Student: What is the target?

Tutor: An acyl carrier protein from Paludisphaera, or possibly one domain of it. The site is a mostly helical surface, with a hydrophobic patch bordered by charged residues.

Student: The binder is a nanobody, numbered sequentially rather than by an antibody scheme.

Target: MIQSKTAANDFDGAMSAVSELIRTVSEKARTKVITPGTLLLEDLALDSLDMVRVVMLIEDRYGVSLDLDVVAEMKSVDDVARSLVQQSRSAA

Starting binder: QVQLQESGGGLVQPGGSLRLSCAASGSLSGIRFVGWYRQAPGKQRELVAAIIGPRVILYADSVKGRFTISRDNAKNTVYLQMNSLKPEDTAVYYCTAAYRGSLYDYWGQGTQVTVSS

Here is the predicted structure of the unmutated complex.
């Protein structure tokens, strides 16, 4: 069982987890409203290296393996959250 | 701690080619991201090409079809083959890497590429 922090097994928990880690990586994102439709590059100024950092933090925090093959195609925060949900359920 | 050292920059005519090398002082094992950024005077640094994980390769739209990134794990070296060079490719090119378990990126000091018009 994942600790008391919101589990990443559902979309809302994954959105919370991803949003927290994005704000850890990016000071600019700390003051912004993050929703599933928020665009990673256009709204948050996160490039591919920033997103690899976010993914690595998610993997370390939640003990999952995210599919790096799709990082280049991630455009919005919900793309990241859906990937986390999928990998968290596969680990079950 | 890994150190990255770029080489292969220089002056080239439009339409010419250069191959940049980025030698790592340690193994490329555990690497999650390795790539090339460039920065022209007065402009923000921009991603040029990257290898993410074992097999995903990305290019900036402005270099697709002209630049090829590759790596040689036995030599701990990453390459950027730059063909059909244009004056707008003039910049300092930086190699960067991110490793599993590290919170910080490693960066080289850069190599100058100048494409004379």
């Amino acid at each position: 069982m994942i600790q008391s922090k919101t589990a990443a097994n559902d979309f809302d928990g994954a959105m919370s987890a991803v949003s927290e880690l994005i704000r850890t990586v990016s000071e600019k994102a700390r003051t912004k409203v993050i929703t599933p439709g928020t665009l990673l590059l256009e709204d948050l100024a996160l490039d591919s290296l920033d997103m690899v950092r976010v993914v690595m933090l998610i993997e370390d925090r939640y003990g999952v393996s995210l599919d790096l093959d799709v990082v280049a195609e991630m455009k919005s925060v919900d793309d990241v959250a859906r990937s986390l949900v999928q990998q968290s359920r596969s680990a079950a | 701690q890994v150190q990255l050292q770029e080489s292969g920059g220089g002056l080239v005519q439009p339409g010419g080619s250069l191959r940049l090398s980025c030698a790592a002082s340690g193994s490329l094992s555990g690497i999650r991201f390795v790539g090339w950024y460039r920065q022209a005077p007065g402009k923000q640094r921009e991603l040029v090409a990257a290898i993410i994980g074992p097999r995903v390769i990305l290019y900036a739209d402005s270099v697709k079809g002209r630049f090829t990134i590759s790596r040689d794990n036995a030599k701990n070296t990453v390459y950027l083959q730059m063909n059909s060079l244009k004056p707008e490719d003039t910049a300092v090119y930086y190699c960067t890497a991110a490793y599993r378990g590290s919170l910080y990126d490693y960066w080289g000091q850069g190599t100058q590429v100048t494409v004379s018009s």

How do they meet?

Tutor: The binder's F33 rests on the target's L49 and V52, and its framework Y37 hydrogen-bonds to D47. Binder residues R32, R55 and D105 form salt bridges with the target's E59, D69 and R53, respectively. These structures and all the binding effects, however plausible, are computed rather than measured.

Student: Call the best design so far the template. Judge A98->H with L103->I, both in CDR3: does binding drop?

Tutor: Yes, it is predicted to drop. The old side chains only graze the target's M56 and L57, and the variant has no reliable placement, so contacts cannot explain the loss.

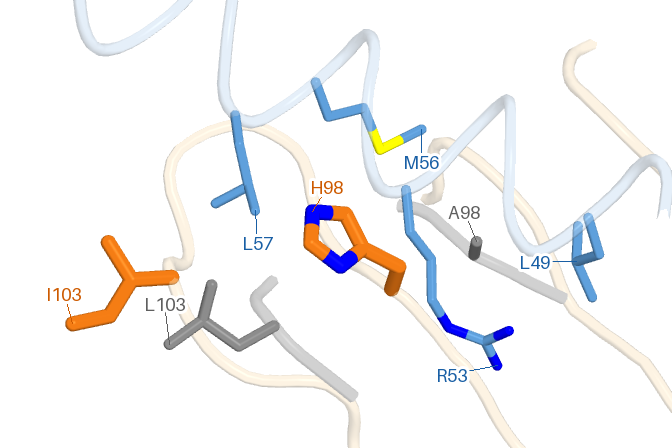
A98->H and L103->I near target L49, R53, M56 and L57, with old side chains gray, new ones orange and target residues blue. Throughout, dashed lines are the polar contacts of just the one model drawn; the text goes by what most predictions agree on, which may be fewer bonds.

Student: Say we put L58->A into CDR2, along with A98->P. Gain, loss or no real change?

Tutor: A predicted loss, with the binding mode uncertain. Alanine may fall short of the target's A72, which leucine reaches, and proline may distort the base of CDR3.

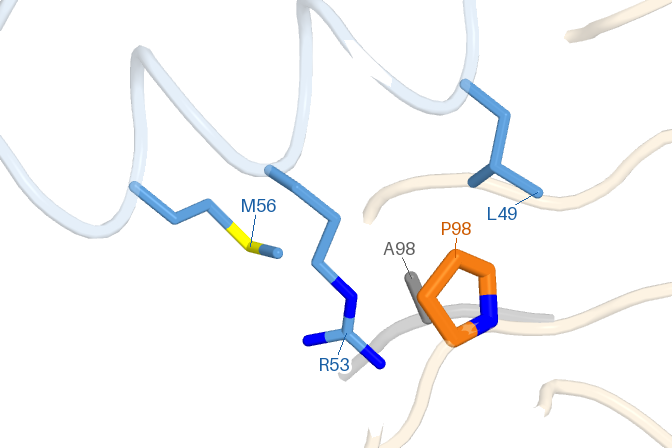
A98->P, overlaid on the template's pose, near target L49, R53 and M56.

Student: My colleague thinks A98->H with D105->E, also in CDR3, binds more poorly. Is that true?

Tutor: The prediction agrees, and yields no trustworthy complex. Glutamate keeps the charge that pairs with the target's R53, so I suspect the recurring histidine, though it is never tested alone.

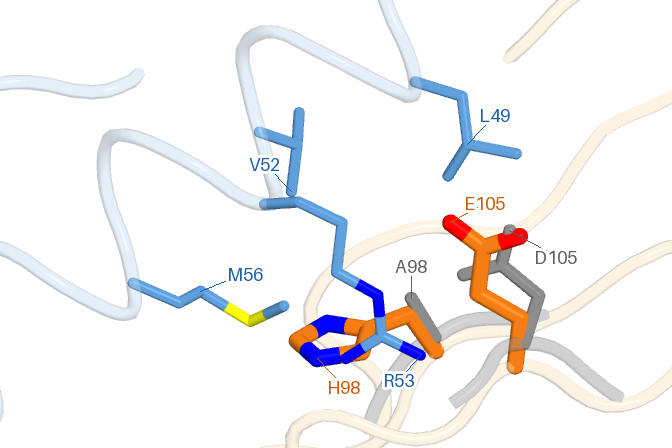
D105->E and A98->H, overlaid on the template's pose, near target L49, V52, R53 and M56.

Student: Could R32->L with F33->L, in CDR1, boost binding?

Tutor: No, predicted binding falls. The pair gives up the salt bridge to the target's E59 and the ring against its L49 and V52. Where the leucines would sit is unresolved.

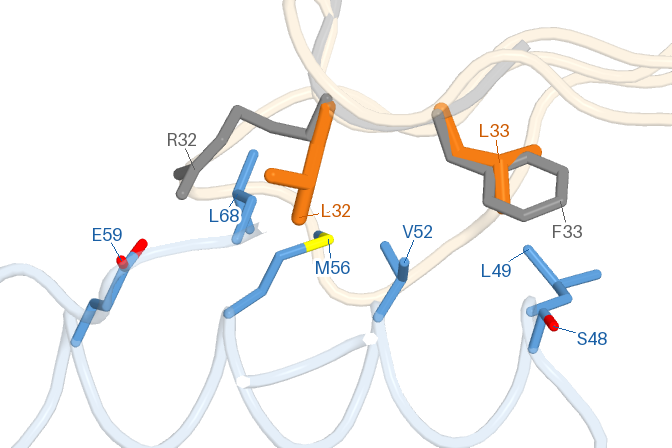
R32->L and F33->L near target S48, L49, V52, M56, E59 and L68.

Student: What happens with R32->L and A98->L?

Tutor: Predicted binding goes up, making this the template. L32 keeps arginine's contacts with the target's M56 and L68 and adds V52, while L98 reaches its L49, V52 and R53. The binder's I52 leaves target L68, but its R100 takes over the bridge to E59. Together the leucines seem to cover the hydrophobic patch better, with the charge pairing preserved.

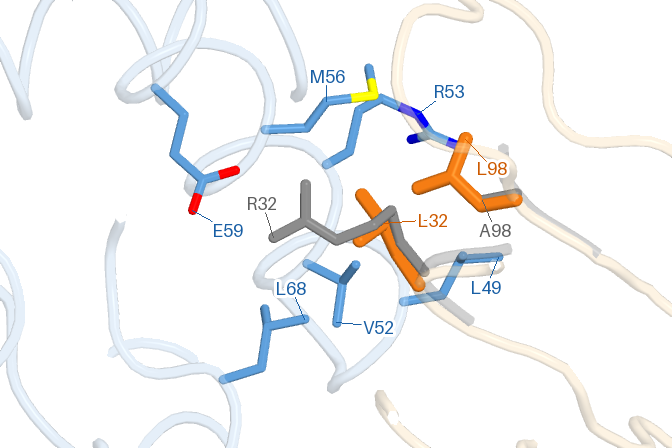
R32->L and A98->L near target L49, V52, R53, M56, E59 and L68.

Student: Does combining L58->F with the CDR3 swaps L98->H, Y99->P and G101->Q bind more tightly or more loosely?

Tutor: Far more loosely, by prediction, with no dependable pose. A polar histidine may suit the target's L49 and V52 poorly, but four swaps blur the blame.

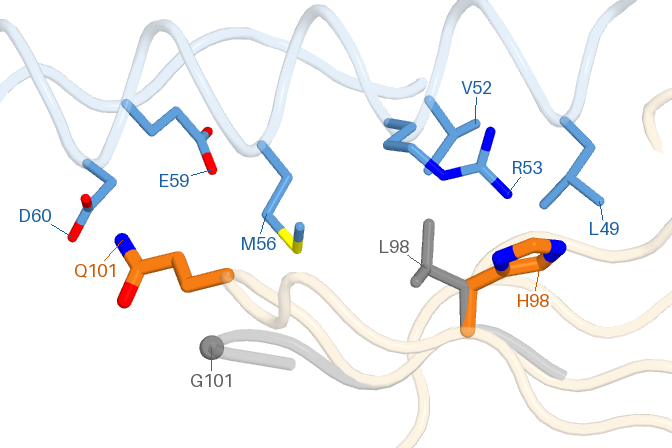
L98->H and G101->Q, overlaid on the template's pose, near target L49, V52, R53, M56, E59 and D60.

Student: Judge P54->R with V56->T, in CDR2: does binding drop?

Tutor: No, it is predicted to hold steady, and the template stays. Threonine, shaped like valine, keeps its contact with the target's D69 and adds a hydrogen bond, perhaps only repaying the cost of shedding water. Neither residue at 54 makes a lasting contact.

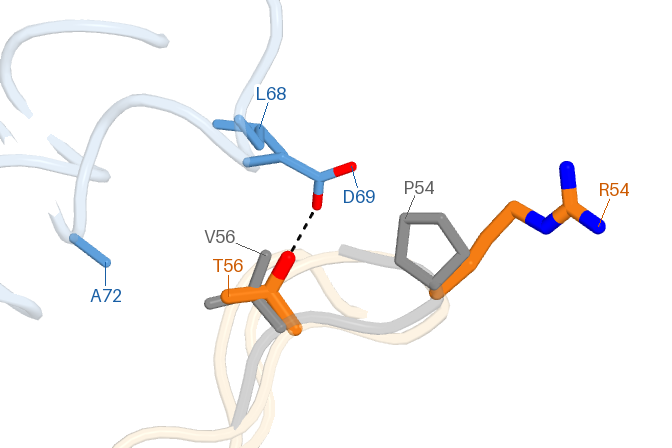
V56->T and P54->R near target L68, D69 and A72.

Student: Say we make F33->S and G101->E. Gain, loss or no real change?

Tutor: A large predicted loss, without a credible placement. F33 covers the target's S48, L49 and V52, which small, polar serine probably cannot do. G101 only brushes the target's M56, and glutamate there adds charge to an already acidic neighbourhood.

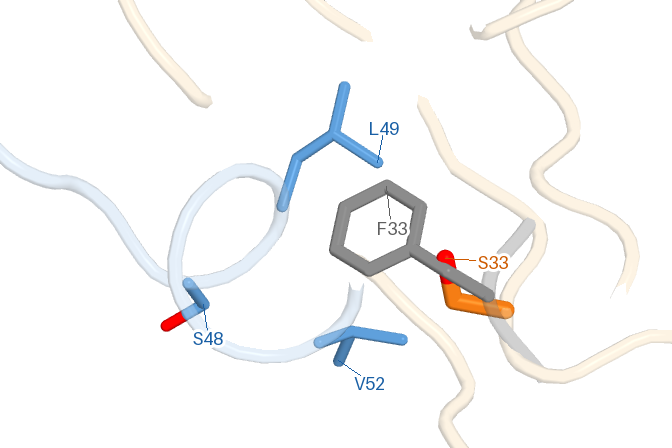
F33->S, overlaid on the template's pose, near target S48, L49 and V52.

Student: My colleague expects L58->N with D105->P to bind more poorly. Do you?

Tutor: No, it is predicted to bind more strongly and becomes the template. N58 still touches the target's A72 and adds a hydrogen bond to S48. P105 trades the salt bridge with target R53 for contact with L49, while the binder's I52 loses target V52. Either swap could be responsible, but that bridge appears dispensable.

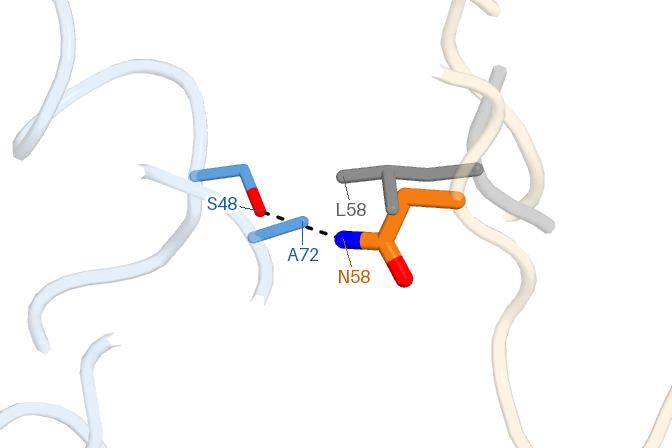
L58->N near target S48 and A72.

Student: Could G53->N and R55->L in CDR2, with L98->Y and Y104->L in CDR3, boost binding?

Tutor: No, the prediction is weaker binding. Y98 touches more of the target, but L55 cannot form arginine's bridge to target D69, and the binder's L103 loses target L57. Those losses may outweigh the gain. Positions 53 and 104 hardly engage either way.

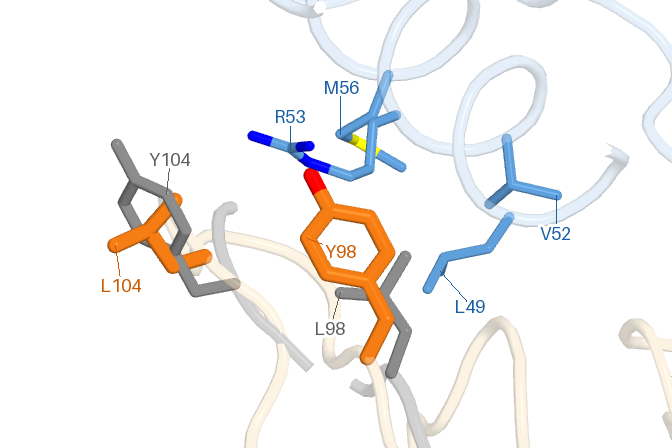
L98->Y and Y104->L near target L49, V52, R53 and M56.

Student: What happens with F33->L, P54->R, V56->T and Y104->D together?

Tutor: Predicted binding rises, and all four enter the template. L33 keeps phenylalanine's contacts with the target's S48, L49 and V52, while D104 stays clear of the target. The backbones of the binder's R54, R55 and T56 now hydrogen-bond to target D69, as does the threonine side chain. That cradle for the carboxylate may explain the gain. Yet the CDR2 pair was neutral earlier, and F33->L was part of a loss, so context seems to matter.

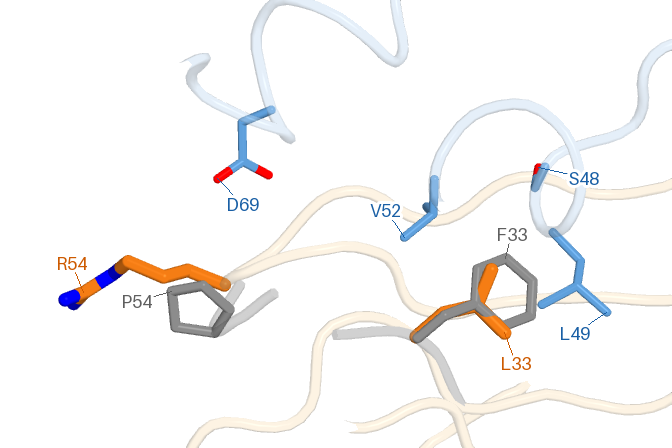
F33->L and P54->R near target S48, L49, V52 and D69.

Student: Does G53->D with N58->D bind more tightly or more loosely?

Tutor: More loosely, as modelled. D58 keeps the hydrogen bond to the target's S48, but the binder's R55 loses its backbone bond to D69, its L33 leaves V52, and its framework Q44 lets go of K28. Two extra negative charges probably sit badly against this acidic surface.

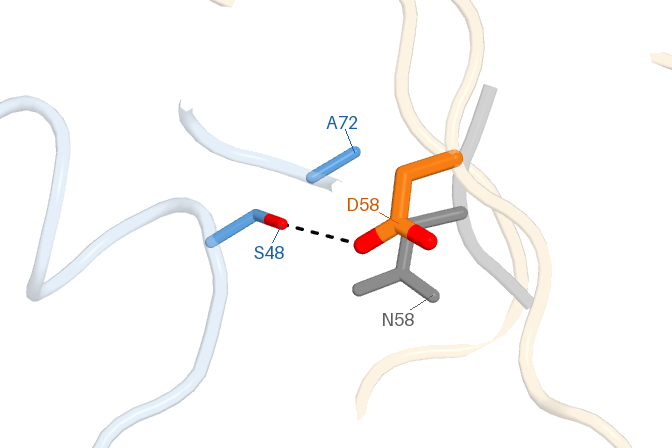
N58->D near target S48 and A72.

Student: Judge L33->G, R54->Y, L98->Y and P105->K: does binding drop?

Tutor: Yes, in the prediction. Y54 keeps the backbone bond to the target's D69, K105 leaves L49 to pair with D50, and Y98 exchanges M56 for R53. Glycine, though, gives up nearly all of L33's packing, a plausible cause even with framework residues shifting around target L49.

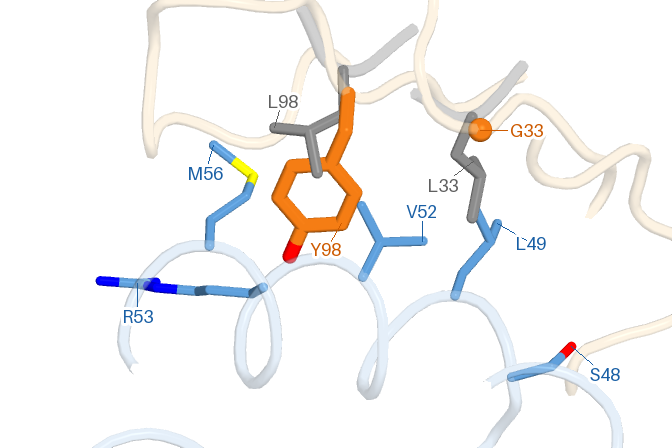
L98->Y and L33->G near target S48, L49, V52, R53 and M56.

Student: Say we make G53->S, T56->S, L103->M and P105->F. Gain, loss or no real change?

Tutor: A large computed loss, with the pose in doubt. The swaps disturb T56 at the target's D69 and A72, P105 at its L49, and L103, which now bonds to R53 through the backbone and lies against M56 and L57. No single culprit emerges.

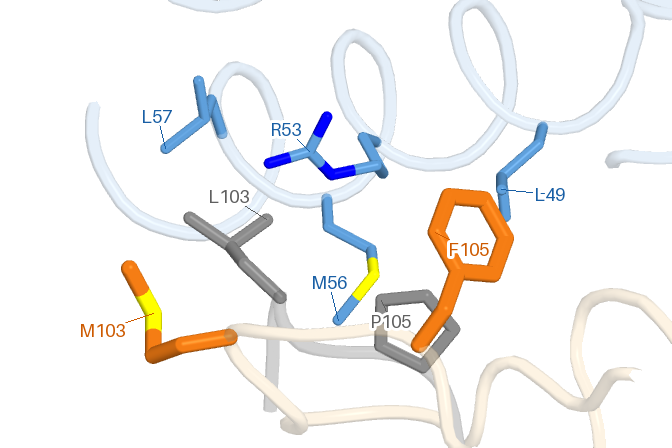
L103->M and P105->F, overlaid on the template's pose, near target L49, R53, M56 and L57.

Student: Is my colleague right that L32->F with L33->Y binds more poorly?

Tutor: Yes, far more poorly by prediction. Y33 adds a hydrogen bond to the target's S48, but F32 loses its V52, and framework contacts with its K28 and D47 are lost. Two neighbouring rings may be too bulky to let the binder seat properly.

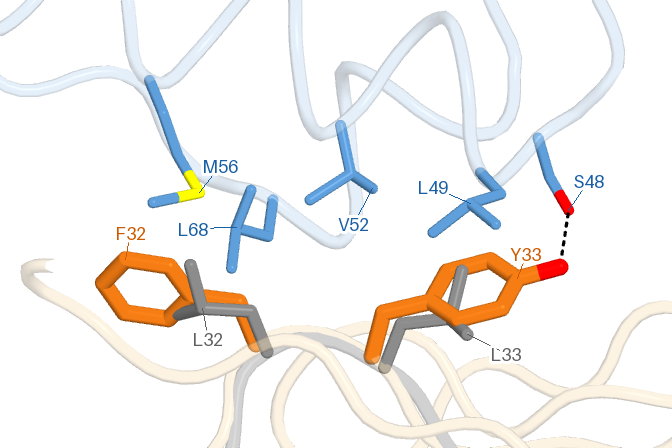
L33->Y and L32->F near target S48, L49, V52, M56 and L68.

Student: Could L33->K with G53->A boost binding?

Tutor: No, predicted binding falls sharply, and no placement is convincing. Lysine would bring a charge against the target's hydrophobic L49 and V52, and alanine may crowd the loop beside its L68 and D69.

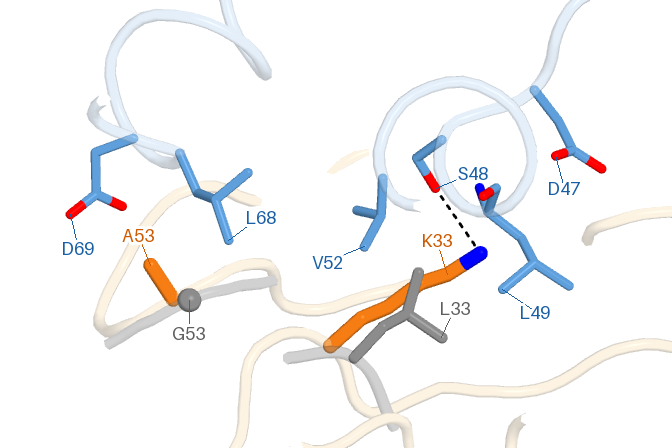
L33->K and G53->A near target D47, S48, L49, V52, L68 and D69.

Student: What happens with I31->A in CDR1 and I52->V in CDR2?

Tutor: Predicted binding goes up, and both join the template. Binder position 52 moves from the target's S48 to its A72, and the binder's T56 gains a hydrogen bond to the backbone of D69. The shorter valine may let CDR2 settle closer. Position 31 has no stable contact before or after, so any contribution is presumably indirect.

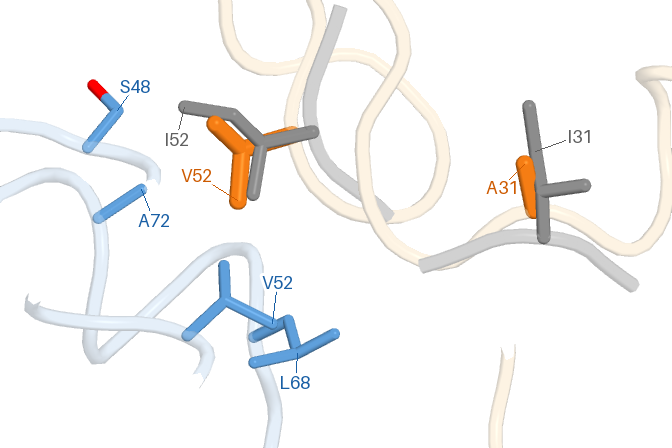
I52->V and I31->A near target S48, V52, L68 and A72.

Student: Does L32->H with L33->F bind more tightly or more loosely?

Tutor: Far more loosely, according to the prediction. F33 matches leucine's contacts, but H32 loses the target's V52 and M56, keeping only L68. Histidine seems a poor cover for this patch.

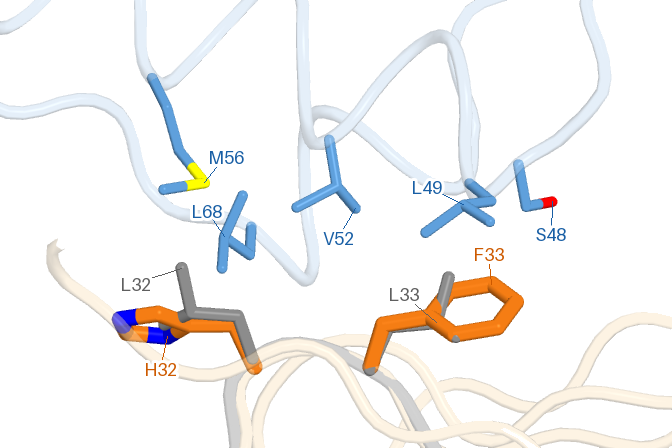
L33->F and L32->H near target S48, L49, V52, M56 and L68.

Student: Judge G53->D with R100->L, in CDR3: does binding drop?

Tutor: Yes, predicted binding drops steeply. The new aspartate sits near the target's D67 and D69, like charge against like, and the binder's R54 and R55 lose their backbone bonds to D69. L100 forfeits the bridge to target E59 and merely skims M56. Both swaps plausibly hurt.

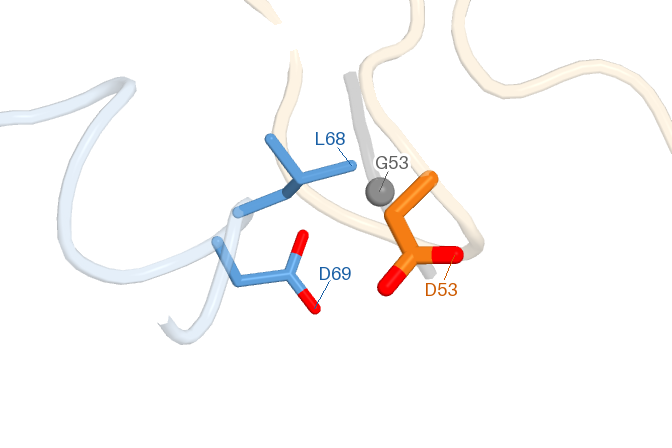
G53->D near target L68 and D69.

Student: Which design is best overall?

Tutor: The template formed by I31->A and I52->V. It is predicted to bind far better than the start, with a confidently modelled interface.

Its sequence: QVQLQESGGGLVQPGGSLRLSCAASGSLSGALLVGWYRQAPGKQRELVAAIVGRRTINYADSVKGRFTISRDNAKNTVYLQMNSLKPEDTAVYYCTALYRGSLDPYWGQGTQVTVSS

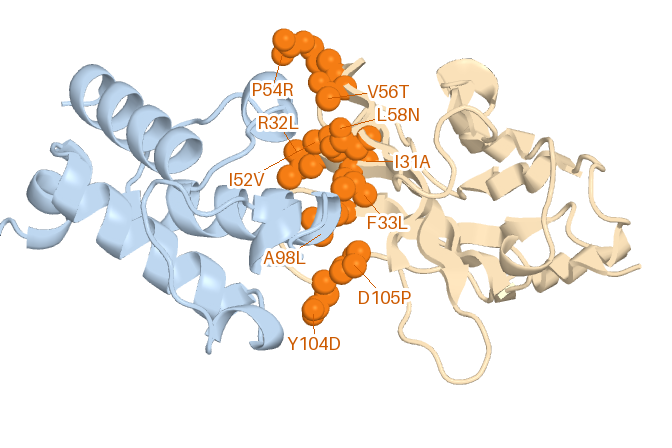
The whole final complex, with the target pale blue, the binder pale orange and side chains that differ from the start as orange spheres.

Student: What does this target want from a binder?

Tutor: The predictions favor leucines at binder positions 32, 33 and 98 over the target's L49, V52, M56 and L68. The binder's L103 extends that cover to L57, while P105 and framework W107 flank L49.

Around the rim they favor polar partners: the binder's 54 to 56 backbone and T56 hydroxyl for target D69, R100 for E59, N58 for S48, and framework Y37 and Q44 for D47 and K28. A compact valine at binder 52 and glycine at 53 suit that CDR2 arrangement.

They disfavor tiny or charged residues at binder 33, rings at 32, histidine at 98 and added acids in CDR2. Since the swaps always come in groups, these preferences remain inferences.